Antibody design against a Crinkler effector domain

One proline stood out on the target, sitting in a loop with heavy-chain side chains gathered around it. The target was a Crinkler effector protein N-terminal domain-containing protein from Glomeraceae, and the binder was an antibody Fv. All structures and binding effects here were computed, not measured, and may be mistaken.

Target sequence: MSTVGMPIRLWCLVRGCSSAFKVVIGDGNDIDDLKEAISNKLPNDVKAIQLVLWRVNIDQSQIKATSIDDILNDEDKLEISGLTIGEAFPSIEGNNVRVIVEVPVFAEQPSASGK

Starting antibody: VH: QVQLQQSDAELVKPGASVKISCKASGYTFTVFDIHWVKQKPEQGLEWIGYINTNDGSTKYNEKFKGKATLTADKSSSTAYMQLNSLTSEDSAVYFCKMYPLDYWGQGTTLTVSS VL: DIVMTQSQKFMSTSLGNRVSVTCKASQNVNKNLAWFQQKPGQSPKTLIYSASIRASGVPDRFTGSGSGTDFTLTINNVQSEDLAEYFCQQHLRPPFTFGGGTKLEIK

Here is the predicted structure of the unmutated complex.
């Protein structure tokens, strides 16, 4: 994936985890590009199209104290594929978590027969 | 291909300590917390705690504070659980798990025998 | 701590039957409830998370229902490979406690 526009560091958190991680992405890239960048950090059987992303703004020191489920709103889902990162995040402050990532849960063996 | 490979079974005497390893591969280690779970023979599961693999911070079930110490080494993508002052009540199978995904280690059997 | 109770320790059924495994939380956990299957000598395997969402690769004869404090795992058309122990776990907040388990026997 090519970086489009000014590169930024975008802090992400998998829903249910406490471990924030960083992706580097251009502010001219779009939400589909962001899903690809995130998927590169995940197990190979998690595809970018399967990810659900929400906009948030959480201080990293507050991750463990924050009830993530209480702060997620449907209005903050990043569903518009042509939306650019710069449009979705007009300002980035420090190292706050800006994206919550929901990943599908797998039953360990995606190649299990007949089920 | 994700794998959580745990260290081999241990047979130890009461009062000893043991360190169980959980080596992760197939993903970026620091993205997911590692949880630890105890299962005594023919009994249920007990949640021990988790470790934030990026910053090393931990959360413990109060029952296991002082018994278990969780650590992680980012350079080797390995999580560890140390169990101290072992007694027969610590004899169990111990699992590591990547949360929230359904990847478990194979389990490490600890037998504490006099 | 949120205590998770599975009131039936053992259940017995026949192939093709429908069986329901129950789990009760001592406090409201909303939908933060997972169900696991564990076969002898194996690691647990997630069947259901968030009370009703099947994990990928889990047959649709497994369904989860409930919210708050009362939860049910239903296995329709029980198959021989469903011989296992079933655990619930709340995933709302630490300590992430498990139910005591329900062993399913198939006649």

Numbering ran sequentially along each chain, without a standard antibody scheme. Each variant was made from the best design so far and compared with it.

1. With heavy-chain p.Val31Thr + p.Asp33Tyr in CDR-H1, predicted binding weakened sharply. Heavy-chain Val31 had rested against target Phe21 and Lys41, while heavy-chain Asp33 had hydrogen-bonded to the backbone and side chains of target Ser18 and Ser19. The variant could not be placed reliably. A bulky tyrosine probably fitted those serines poorly, although either change could have contributed.

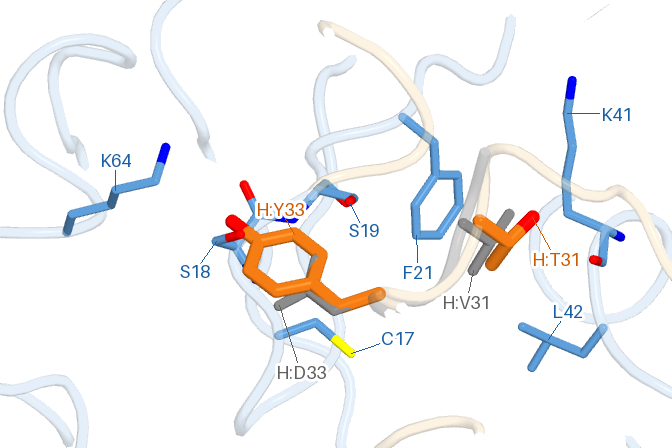
Heavy-chain p.Val31Thr + p.Asp33Tyr overlaid on the earlier pose, with old side chains gray, new ones orange, and target residues, including Ser18, Ser19 and Phe21, blue. These views use one predicted model apiece and draw its polar contacts as dashes; a bond that most other predictions lack is treated as absent in the text.

2. Compared with the starting design, the antibody carrying light-chain p.Leu92Tyr showed a predicted gain in affinity. This CDR-L3 leucine had made no lasting contact, whereas tyrosine lay against target Ser67 and formed a backbone-to-backbone hydrogen bond with it. Light-chain Asn32 also bonded to target Asp69, though heavy-chain Phe32 left target Cys17. Broader light-chain involvement may have helped, and the change was kept.

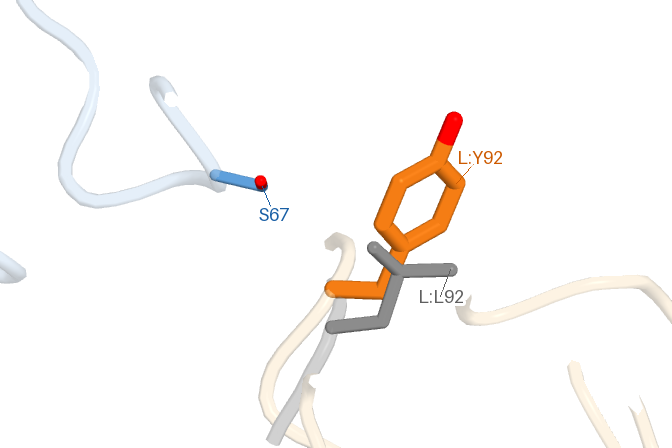
Light-chain p.Leu92Tyr beside target Ser67.

3. Between the best design so far and the heavy-chain p.Thr30Asp variant, the better predicted binder was the existing design. Both residues only grazed the target, but nearby heavy-chain Thr28 lost its backbone bond to target Lys41, and heavy-chain Tyr103 left target Pro43. The added charge may have unsettled CDR-H1.

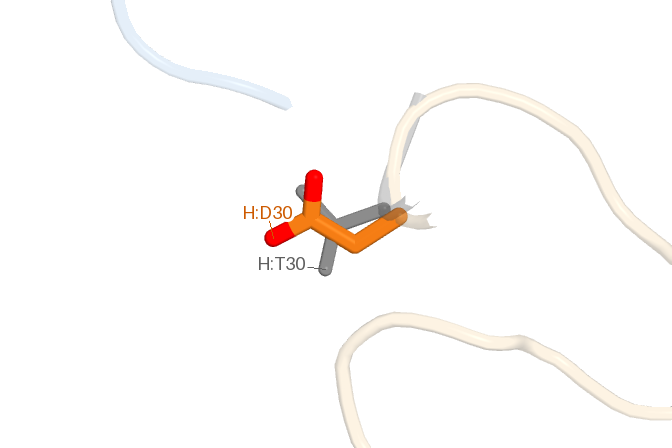
Heavy-chain p.Thr30Asp in close-up.

4. With light-chain p.Tyr92Arg, predicted binding held steady. Arginine gave up the close association with target Ser67 and merely brushed it and target Asp70. Attraction to that aspartate might have compensated, although no salt bridge appeared. Tyrosine stayed.

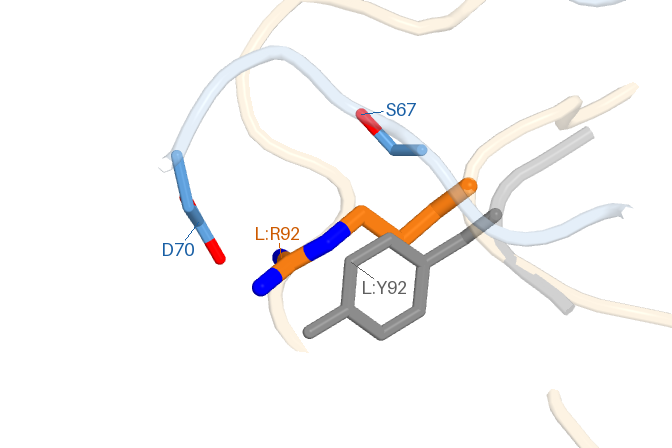
Light-chain p.Tyr92Arg with target Ser67 and Asp70.

5. Relative to the best design so far, the antibody carrying light-chain p.Pro94Lys showed a loss of predicted affinity. The CDR-L3 proline had leaned on target Thr66, and lysine found no stable partner, though heavy-chain Phe32 regained target Cys17. Proline's rigid ring may have supplied both contact and loop shape.

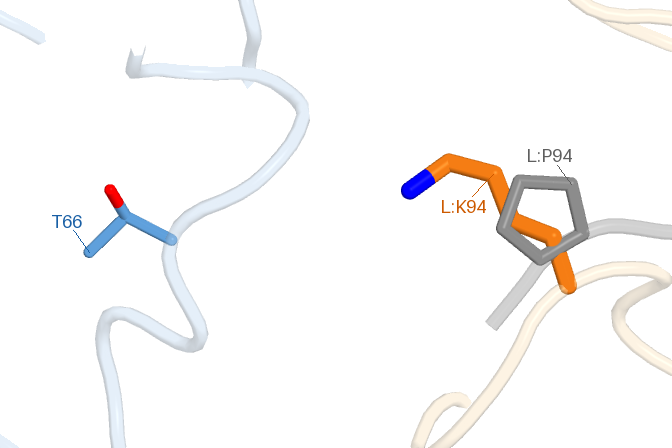
Light-chain p.Pro94Lys beside target Thr66.

6. Of the best design so far and the heavy-chain p.Thr30Asn + p.Asn54His variant, the former was expected to bind better. Heavy-chain position 30 remained peripheral, while the CDR-H2 histidine settled against target Trp11 and Ser19. Elsewhere, heavy-chain Asp102 lost target Ala107. New packing had not ensured a gain, and neither change could be blamed alone.

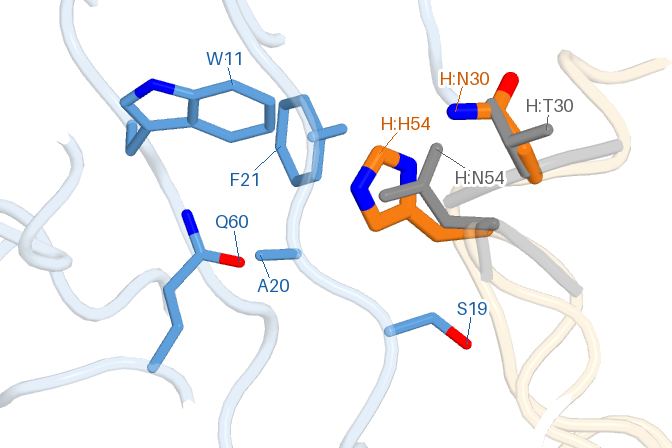
Heavy-chain p.Thr30Asn + p.Asn54His with target Trp11, Ser19, Ala20 and Phe21.

7. With light-chain p.Tyr49Trp + p.Phe96Val, modelled binding weakened greatly. Light-chain Tyr49, a framework residue, had pressed against target Val105 and hydrogen-bonded to its backbone; light-chain Phe96 had only skimmed target Ala65. No dependable pose emerged. Losing the tyrosine hydroxyl, or the phenylalanine's possible support for CDR-L3, could have been responsible.

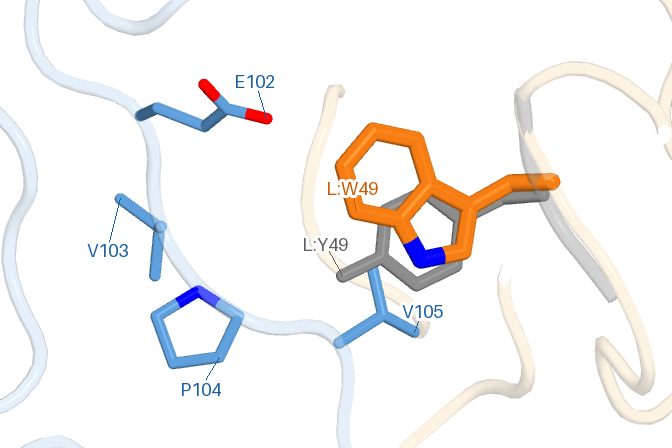
Light-chain p.Tyr49Trp overlaid on the earlier pose, with target Glu102 through Val105.

8. Against the best design so far, the antibody carrying heavy-chain p.Asn52Ser + light-chain p.His91Val gained predicted affinity. The asparagine had bonded to target Ser18 and Ser19. Serine bonded only to the former, but heavy-chain Asn54 gained a bond to the backbone of target Ala20, perhaps because a smaller neighbour let CDR-H2 settle. The light-chain valine shed the histidine's faint contacts. Both changes were carried forward, their contributions unseparated.

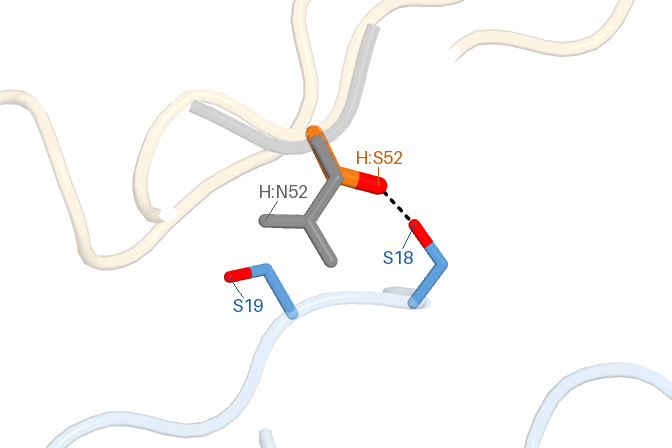
Heavy-chain p.Asn52Ser with target Ser18 and Ser19.

9. Between the heavy-chain p.Gly26Ser + p.Ser52Asn variant and the best design so far, the stronger predicted binder was the latter. Heavy-chain position 26 remained marginal, and the restored asparagine recovered its bonds to target Ser18 and Ser19. Those richer contacts did not explain the decline.

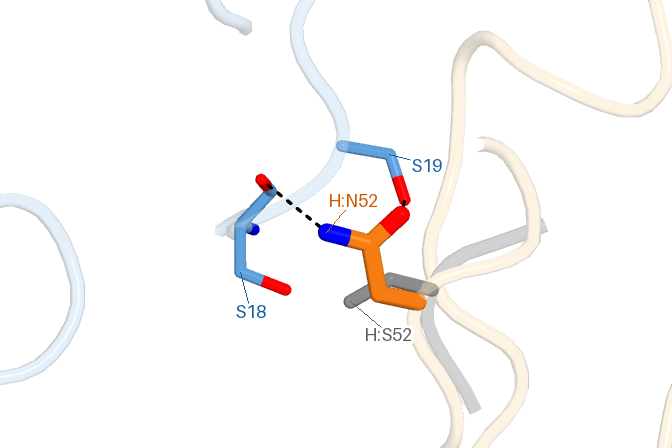
Heavy-chain p.Ser52Asn with target Ser18 and Ser19.

10. With light-chain p.Ser56Ile in CDR-L2, predicted binding improved, and the change was kept. Both residues made backbone hydrogen bonds with target Val105 and Ala107 and lay against target Phe106, so the contacts gave no clear reason. Isoleucine, hydrophobic and inclined toward extended backbones, plausibly suited this nonpolar stretch better.

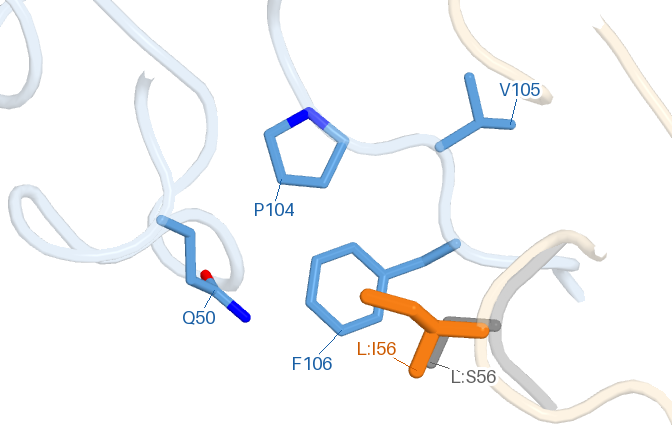
Light-chain p.Ser56Ile with target Gln50, Pro104, Val105 and Phe106.

11. Compared with the best design so far, the antibody carrying heavy-chain p.Tyr27Lys + p.Asp33Val showed a large loss of computed affinity. The changes removed a ring from beside target Pro43 and the carboxylate that had held target Ser18 and Ser19, and the pose became uncertain. Replacing heavy-chain Asp33 had again accompanied a steep fall, though again alongside another change.

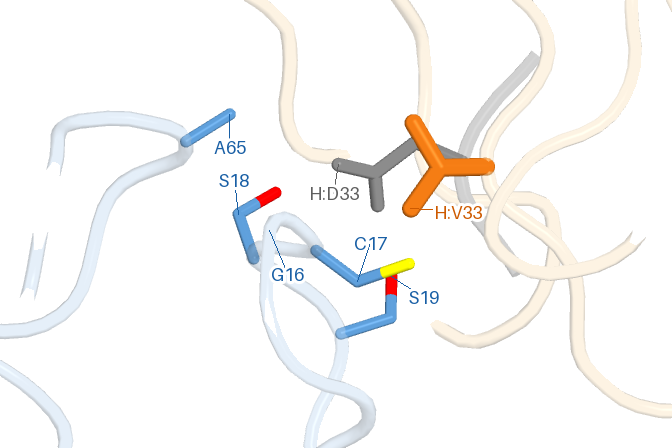
Heavy-chain p.Asp33Val overlaid on the earlier pose, with target Gly16 through Ser19 and Ala65.

12. Of the best design so far and the heavy-chain p.Tyr50Leu + p.Asn54Leu variant, the better modelled binder was the existing design. Heavy-chain Leu50 scarcely reached target Ser18, where tyrosine had packed. Heavy-chain Leu54 still met target Ser19 but lacked the asparagine's hydrogen bonds, and heavy-chain Asp33 lost its bond to that serine's backbone. Despite new contacts elsewhere, the leucines seemed ill suited to this polar loop.

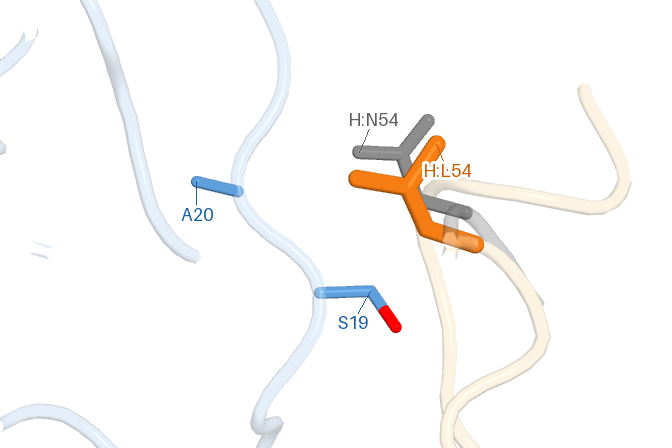
Heavy-chain p.Asn54Leu with target Ser19 and Ala20.

13. With heavy-chain p.Leu101Ser + light-chain p.Asn30Asp, predicted binding weakened. The CDR-H3 leucine had nestled among target Pro43, Val103 and Val105, and serine held none of them. The light-chain aspartate lost a glancing contact with target Asp70. Lost hydrophobic packing seemed the likelier cause, but repulsion between the aspartates remained possible.

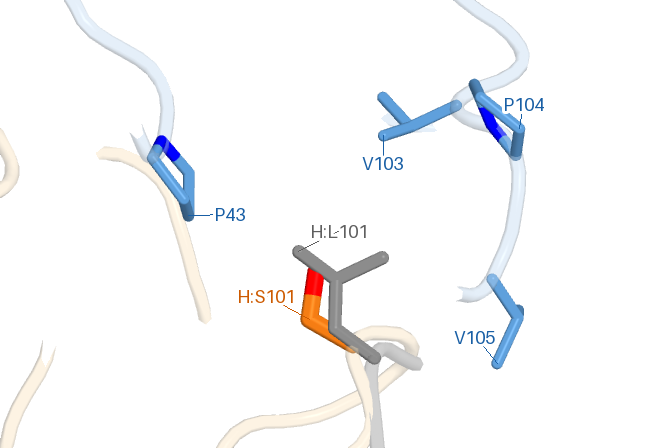
Heavy-chain p.Leu101Ser with target Pro43 and Val103 through Val105.

14. Relative to the best design so far, the antibody carrying heavy-chain p.Tyr99Phe showed essentially no change in predicted affinity. Either CDR-H3 ring covered target Gly16, suggesting that the hydroxyl was dispensable. Tyrosine was retained.

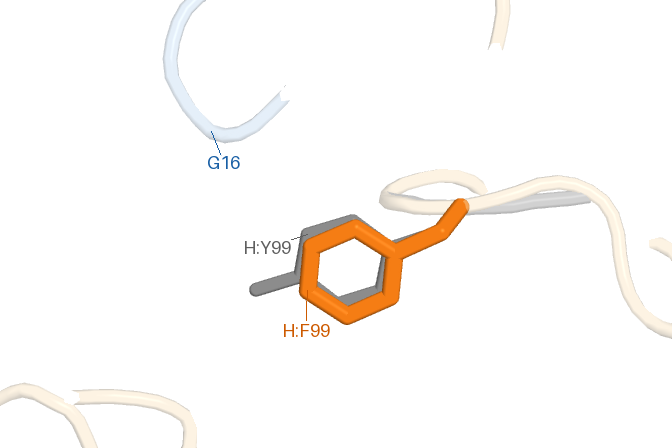
Heavy-chain p.Tyr99Phe beside target Gly16.

15. Between the heavy-chain p.Val31Leu variant and the best design so far, the latter was predicted to bind better. Leucine kept valine's contacts with target Phe21 and Lys41, but heavy-chain Tyr27 left target Pro43, and heavy-chain Thr28 lost its packing and backbone bond with target Lys41. The longer side chain probably displaced its CDR-H1 neighbours.

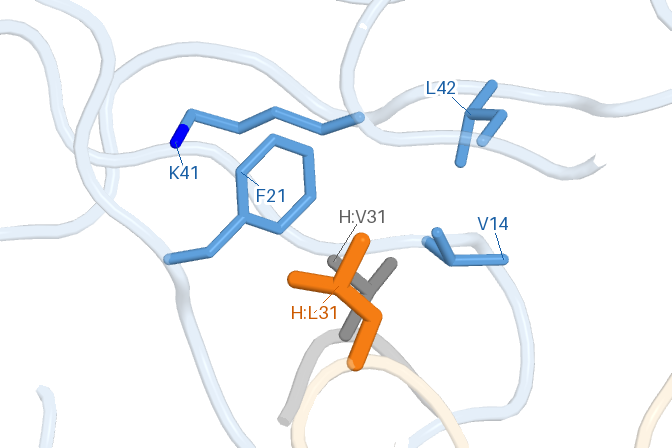
Heavy-chain p.Val31Leu with target Val14, Phe21, Lys41 and Leu42.

16. With heavy-chain p.Tyr99Leu, computed binding weakened. Leucine lost target Gly16 and only brushed target Cys17, while heavy-chain Asp102 parted from target Ala107. Since phenylalanine had been tolerated, this position appeared to need a flat ring, which can lie close against a glycine backbone.

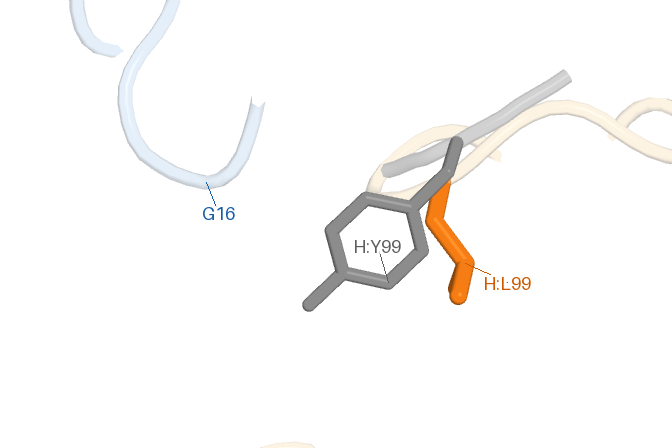
Heavy-chain p.Tyr99Leu beside target Gly16.

17. Against the best design so far, the antibody carrying heavy-chain p.Pro100Ile lost predicted affinity. Proline had sat against target Val14, whereas isoleucine made only faint contacts. Packing also lapsed between heavy-chain Val31, Tyr50 and Asp102 and target Lys41, Ser18 and Ala107, respectively. Such scattered losses suggested that proline had held CDR-H3 in a useful shape.

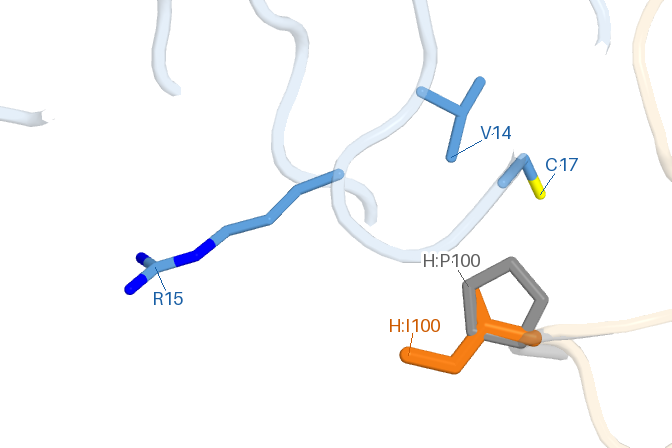
Heavy-chain p.Pro100Ile with target Val14, Arg15 and Cys17.

18. Of the best design so far and the heavy-chain p.Gly26Ser variant, neither was the clearly better predicted binder, so glycine stayed. Both residues merely skirted target Pro43. This pointed to heavy-chain p.Ser52Asn as the likely liability in variant 9, although the light chain had changed in between.

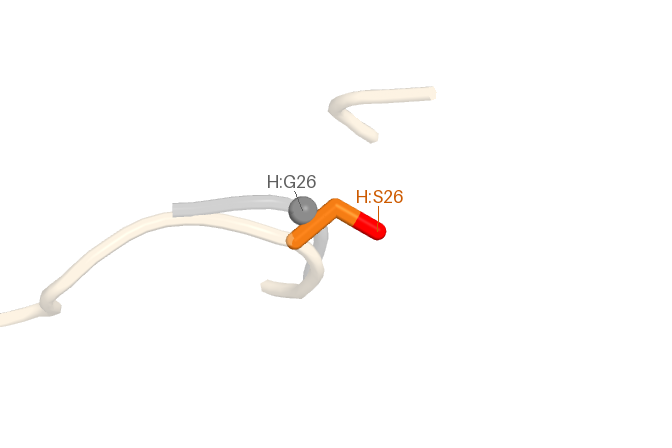
Heavy-chain p.Gly26Ser in close-up.

The best design overall was variant 10, which carried heavy-chain p.Asn52Ser and light-chain p.Ser56Ile + p.His91Val + p.Leu92Tyr. It was predicted to bind far better than the starting antibody, with a confidently modelled interface. In that final model, heavy-chain Ser52 simply rested against target Ser18, and light-chain Tyr92 showed no firm contact, so their earlier hydrogen bonds deserved caution.

Final antibody: VH: QVQLQQSDAELVKPGASVKISCKASGYTFTVFDIHWVKQKPEQGLEWIGYISTNDGSTKYNEKFKGKATLTADKSSSTAYMQLNSLTSEDSAVYFCKMYPLDYWGQGTTLTVSS VL: DIVMTQSQKFMSTSLGNRVSVTCKASQNVNKNLAWFQQKPGQSPKTLIYSASIRAIGVPDRFTGSGSGTDFTLTINNVQSEDLAEYFCQQVYRPPFTFGGGTKLEIK

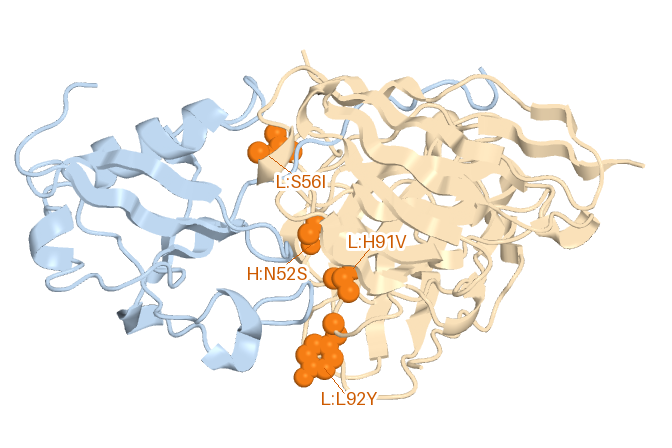
The whole final complex, with the target pale blue, the antibody pale orange, and side chains that differ from the start as orange spheres.

What, then, did this target want from a binder? At target Ser18 through Ala20, the predictions favored compact polar partners: heavy-chain Asp33, Ser52 and Asn54, although the evidence came from paired changes. Around target Val14, Phe21 and Pro43, they favored closely fitted nonpolar surfaces from heavy-chain Tyr27, Val31, Phe32, Pro100 and Leu101, with an aromatic ring at heavy-chain position 99 over target Gly16.

Along target Val105 through Ala107, they favored backbone pairing with a hydrophobic light-chain Ile56, supported by light-chain Tyr49. Near target Thr66 and Ser67, they favored light-chain Pro94 and either tyrosine or arginine at light-chain position 92. They argued against hydrophobic replacements for the polar residues facing the target's serines, extra bulk at heavy-chain position 31, aspartate at heavy-chain position 30, and giving up the loop prolines that touched the target.